The target was a bacterial NYN domain-containing protein.

Target sequence: MAREFKNHAYIDANNLYKGINSLGWRLDFKRFRRFLQDRHAVKKAYIFIGFIAANAGLYRDLQNWGYTVIFKPTVPGYKGKVKGNCDGELILQVMADFASDSSDPCEKAVIVTGDGDFACLINYLEPRSRLEILLSPVEAQCSILLKKATPKVTYLEQMKGKLELILPKLSEQK

Starting minibinder: MSPLTLLASLLTALAFGSDIEIYRTIRRVYREAAKNPKFRKTERFKLLKRVFESFAKENPEVVKAA

All structures and changes in binding described here were predicted by computation, and none was measured.

The first candidate, I22->L in the binder's second helix, was predicted to be tolerated, with no real change from the starting design. Both side chains rested against target Y124, so either shape seemed able to supply that hydrophobic contact. The starting design remained the reference, the best design so far and the basis for the next candidate.

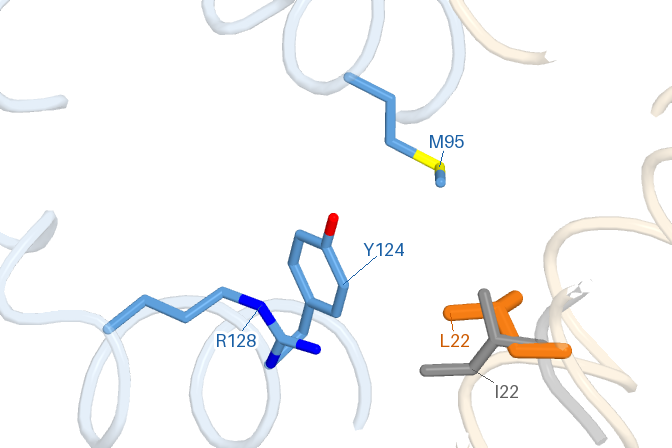
I22->L near target M95, Y124 and R128, with the old side chain in gray, the new one in orange and target residues in blue. Throughout, dashed lines are the polar contacts of just the one model drawn; the text counts only contacts that most of the models share.

E58->D, in the fourth helix, was predicted to be advantageous and became the reference. Like glutamate, the shorter aspartate hydrogen-bonded to target S100, including its backbone. Binder S54 meanwhile traded its contacts with target A99 and S100 for a hydrogen bond to D101, and binder L47 reached target Q93. The shorter link may have seated the helix more favorably against this loop.

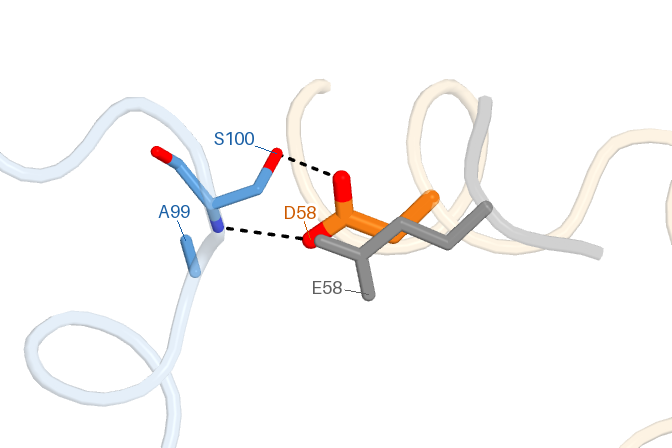
E58->D beside target A99 and S100.

For A15->V in the first helix, the prediction was damaging, and alanine stayed. Alanine had only grazed target C120, whereas valine pressed against it, but binder L10 lost target I91 and binder L14 lost target L121. The branched side chain probably propped the helix away from its other partners.

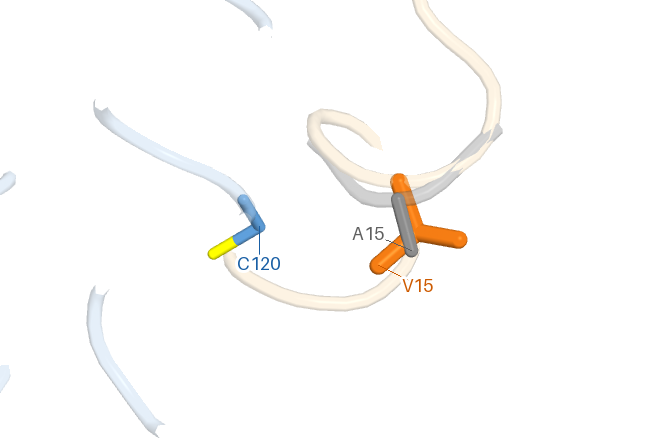
A15->V beside target C120.

G17->W, in the loop after the first helix, was predicted to be damaging and was dropped. Glycine had been marginally in touch with target R128, while tryptophan found no stable partner. The binder shifted, picking up contacts with target N123, C120 and M95 but pulling its L10 and L11 off target I91. The loop may have needed glycine's flexibility or small size.

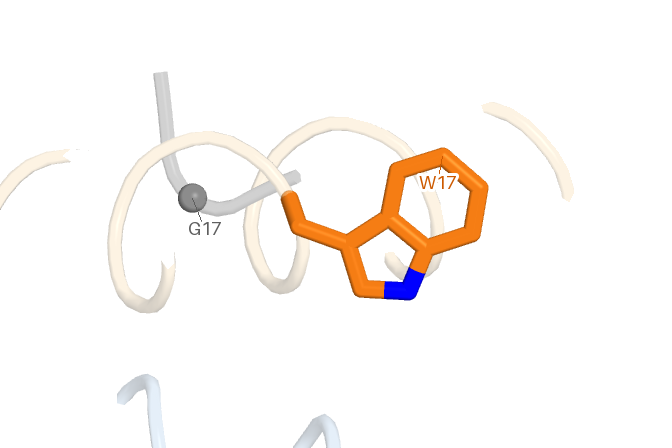
G17->W, with no target residue near enough to be drawn.

The candidate carrying D58->W was predicted to be damaging, so aspartate was retained. Tryptophan lay against target S100 and still formed a hydrogen bond with it, but the bond to its backbone disappeared. Binder V51 also lost target L92, and binder F55 lost target M95. Despite some new packing elsewhere, a large ring seemed a poor substitute for a small hydrogen-bond acceptor.

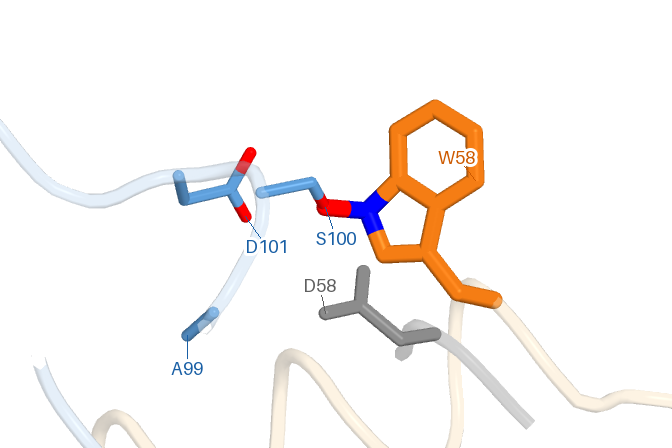
D58->W beside target A99, S100 and D101.

Enlarging a fourth-helix side chain with L47->F was predicted to be damaging, and the reference stood. Phenylalanine touched target L92, Q93 and A96, just as leucine had, so the added bulk reached nothing new. Binder L14 lost target L121 and binder D58 settled against target S100, but these changes offered no clear explanation.

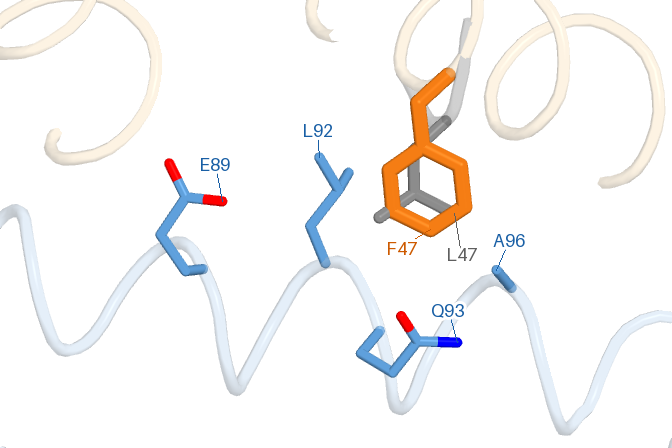
L47->F among target E89, L92, Q93 and A96.

F55->V, further along that helix, was predicted to be severely damaging and was discarded. Phenylalanine had covered target M95, and with valine the binder could no longer be placed reliably on the target. The smaller side chain may have left a gap at the interface or in the binder's own core.

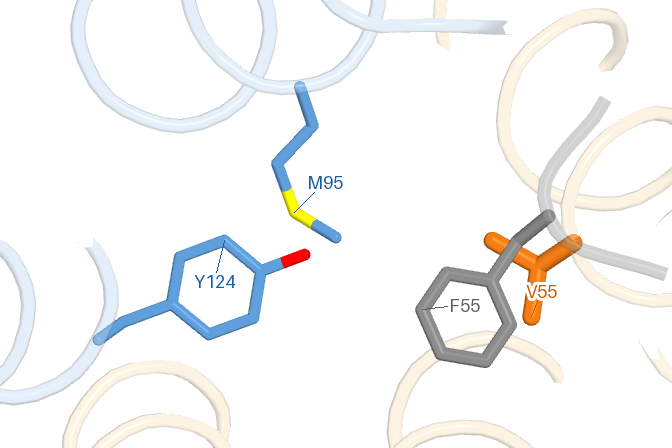
F55->V near target M95 and Y124.

With R44->Q, also in the fourth helix, the predicted effect was advantageous, and this candidate became the reference. Arginine had touched target P73 and formed a salt bridge with E89. Glutamine lay against E89 and hydrogen-bonded to it instead. Binder L7 gained target L92, while binder L10 and L14 gave up some hydrophobic contacts. The salt bridge was apparently dispensable, perhaps because an exposed ion pair gains little over the same charges in water.

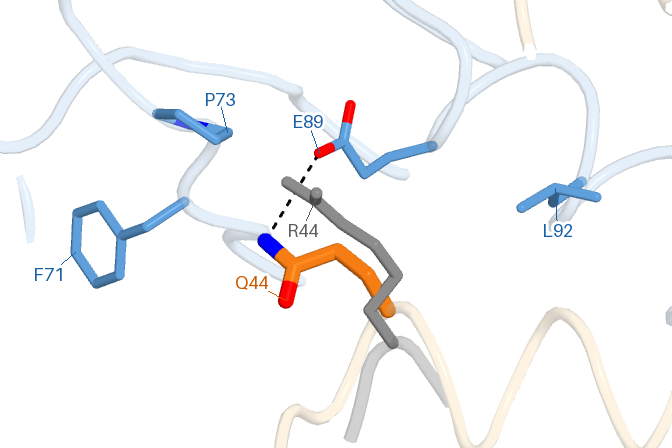
R44->Q near target F71, P73, E89 and L92.

The pair A15->G and Q44->M was predicted to be advantageous, and both were carried forward. Glycine loosened the contact that alanine had by then made with target C120, and binder L11 lost that residue too. Methionine gave up the hydrogen bond to target E89 but stretched across P73, G88 and E89. A flexible, nonpolar chain plausibly suited that surface, although neither mutation could be credited separately.

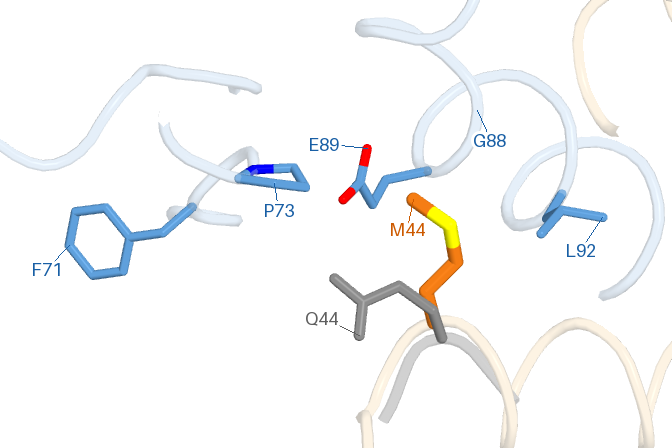
Q44->M near target F71, P73, G88, E89 and L92.

D58->A was predicted to be highly damaging and went no further. Alanine could not make aspartate's hydrogen bonds to target S100 and scarcely reached it. New contacts from binder L11 to target C86 and C120 did not compensate. Together with the tryptophan result, this suggested that the acidic group anchored this end of the helix.

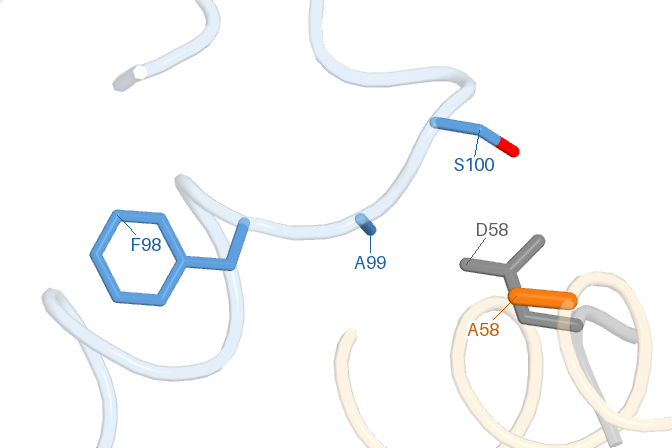
D58->A near target F98, A99 and S100.

Combining L10->M in the first helix with S54->D in the fourth was predicted to be severely damaging, and neither was kept. L10 had been at the fringe of target L92 and M95, and S54 at the fringe of target A99 and D101. The candidate gave no dependable binding arrangement. Repulsion between the new aspartate and D101 was a possible cause, but the methionine could also have contributed.

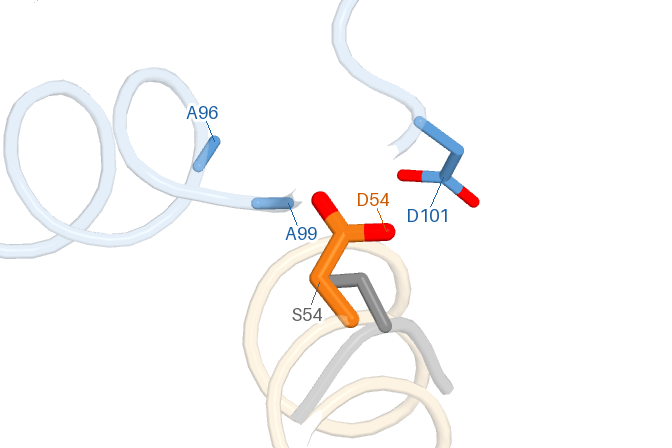
S54->D near target A96, A99 and D101, with the variant overlaid on the earlier design's pose.

For M44->E, the prediction was strongly damaging, so methionine stayed. In place of its packing across target P73, G88 and E89, glutamate brought a negative charge close to that of E89. The binder moved, with its L11 leaving target I91 and its L14 leaving target M95 and Y124. Repulsion was the likely reason, since positive and neutral residues had both been accommodated here.

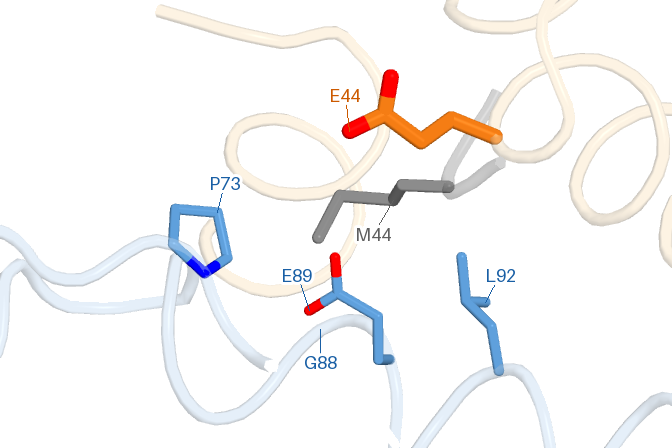
M44->E near target P73, G88, E89 and L92.

P3->V, near the start of the first helix, was predicted to be advantageous and entered the reference. Neither residue had a lasting contact with the target, but binder L11 and F16 now both reached target C120. Any benefit was presumably indirect, perhaps through a change in how the helix began.

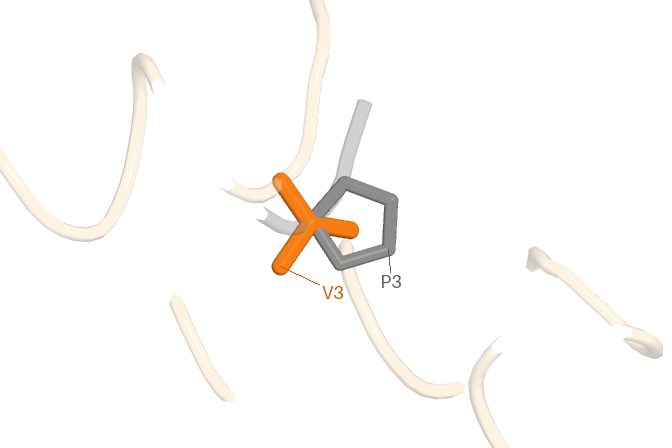
P3->V, with no target residue close enough to appear.

The neighboring mutation L4->E was predicted to be advantageous and was also adopted. Leucine had rested on target V82, whereas glutamate lay against K83. No salt bridge appeared, but an acidic side chain may have suited this lysine-rich target loop. Negative charge also tends to stabilize the beginning of a helix.

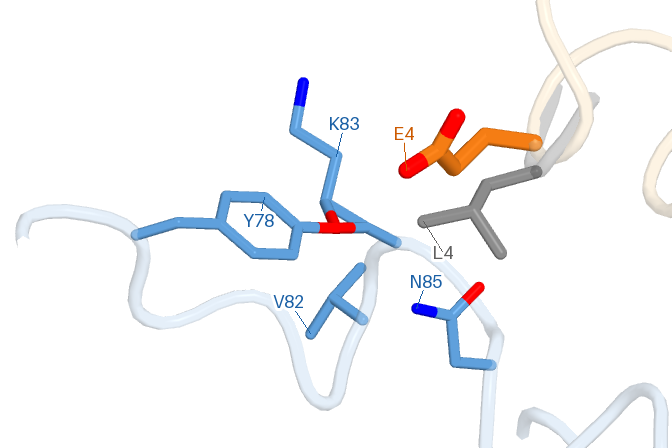
L4->E near target Y78, V82, K83 and N85.

Shortening a second-helix side chain with I26->V was predicted to be damaging, and the reference was unchanged. Isoleucine had sat against target M95, which valine could hardly reach. Binder L10 gained a contact with M95, but that seemingly did not make up for the missing methyl group.

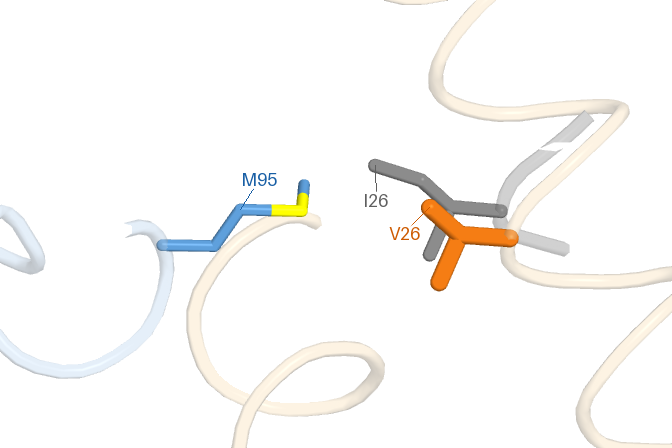
I26->V beside target M95.

Restoring two starting residues with E4->L and G15->A was predicted to be very damaging, so glutamate and glycine remained. Position 4 moved from target K83 to N85, and alanine pressed on target C120 where glycine had only brushed it. The result agreed with the earlier gain from glutamate and the loss from valine at 15, but the cost could not be divided between the two mutations.

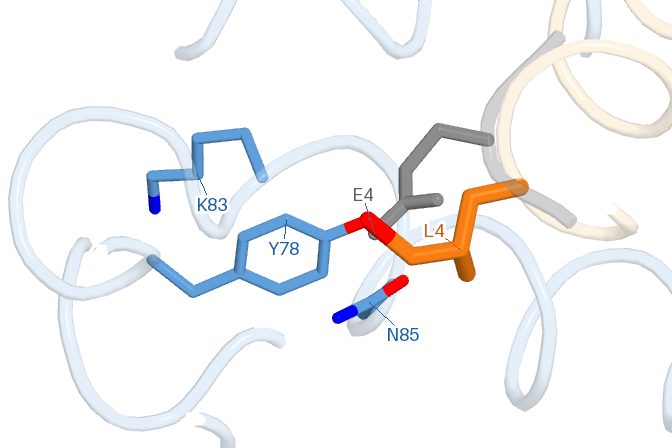
E4->L near target Y78, K83 and N85.

I22->L, applied to the current reference, was predicted to be damaging and was left out. Both residues again lay against target Y124, so the contacts did not explain the loss. The same mutation had been neutral in the starting design, a reminder that an outcome can depend on the surrounding sequence.

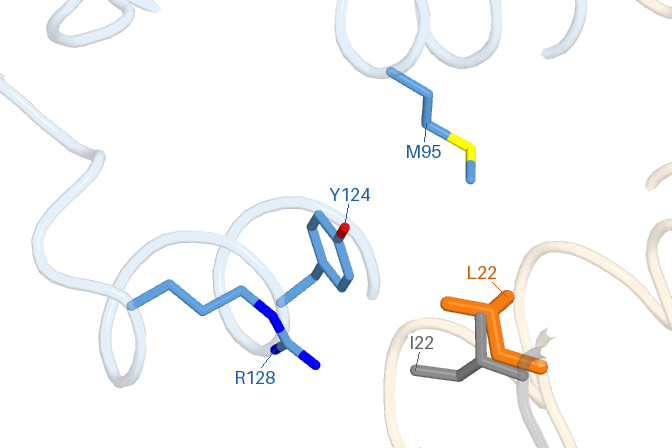
I22->L near target M95, Y124 and R128.

Together, T25->S and I26->L in the second helix were predicted to be advantageous and gave a new reference. Position 25 had no regular target partner before or after, and leucine preserved the contact with target M95. Further away, binder V3 and E4 gained target Y78, and E4 hydrogen-bonded to the backbone of target K79. Repacking within the binder may have helped its first helix meet that loop, though the responsible mutation was not isolated.

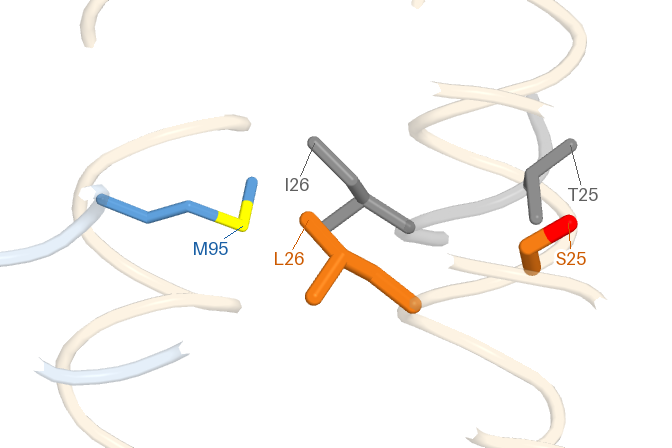
I26->L and T25->S, with target M95.

L14->H in the first helix with S54->N in the fourth was predicted to be severely damaging, and both were rejected. L14 had nestled against target M95 and Y124, and S54 had hydrogen-bonded to target D101. No trustworthy complex emerged for the candidate. Burying a polar histidine in a hydrophobic patch could have been costly, as could disturbing the serine's bond.

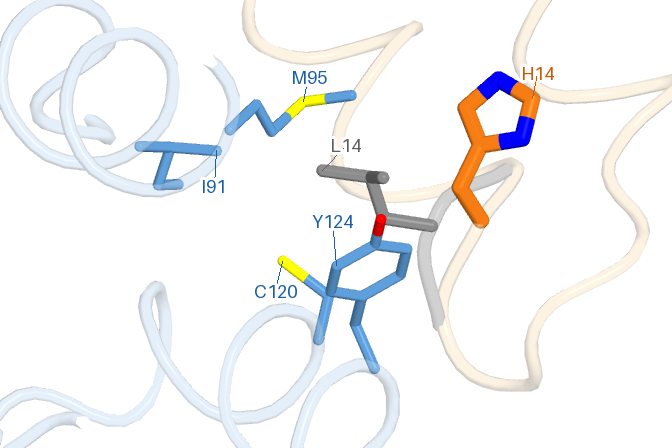
L14->H among target I91, M95, C120 and Y124.

The best design overall carried P3->V, L4->E, A15->G, T25->S, I26->L, R44->M and E58->D. It had a confidently modelled interface and was predicted to bind far better than the starting design.

Final sequence: MSVETLLASLLTALGFGSDIEIYRSLRRVYREAAKNPKFRKTEMFKLLKRVFESFAKDNPEVVKAA

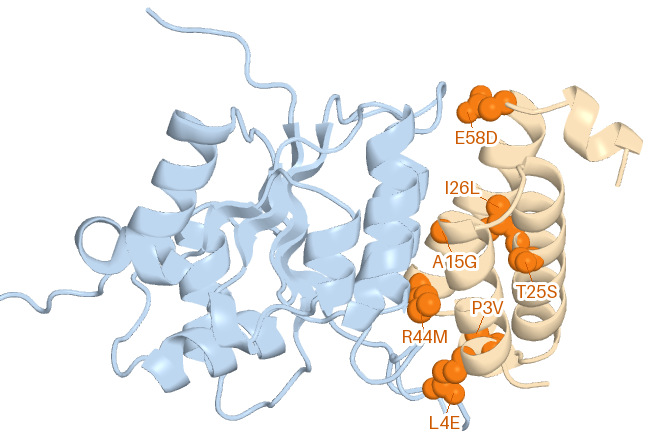
The final complex, with the target in pale blue, the binder in pale orange and side chains that differ from the start as orange spheres.

For this target, the predictions favored a hydrophobic center, with binder L11, L14, I22, L26, L47, L48 and V51 covering target I91, L92, M95, A96, C120, L121 and Y124. Size mattered: leucine was preferred to phenylalanine at 47, valine was too small at 26 and in place of F55, and position 15 fared best as glycine, in a paired change. Uncharged M44 suited the surface around target P73 and E89.

Around that center, the predictions favored well-placed polar groups: binder D58 at target S100, and E4 at the target loop containing Y78 and K79. The final model also joined binder S54 and K57 to target D101, and binder D19 to target R128. The changes to avoid were negative charge at 44, loss of the acid at 58, and added bulk at 15 or 17. Replacing L10, L14 or S54 looked risky too, although those mutations were only tested in pairs.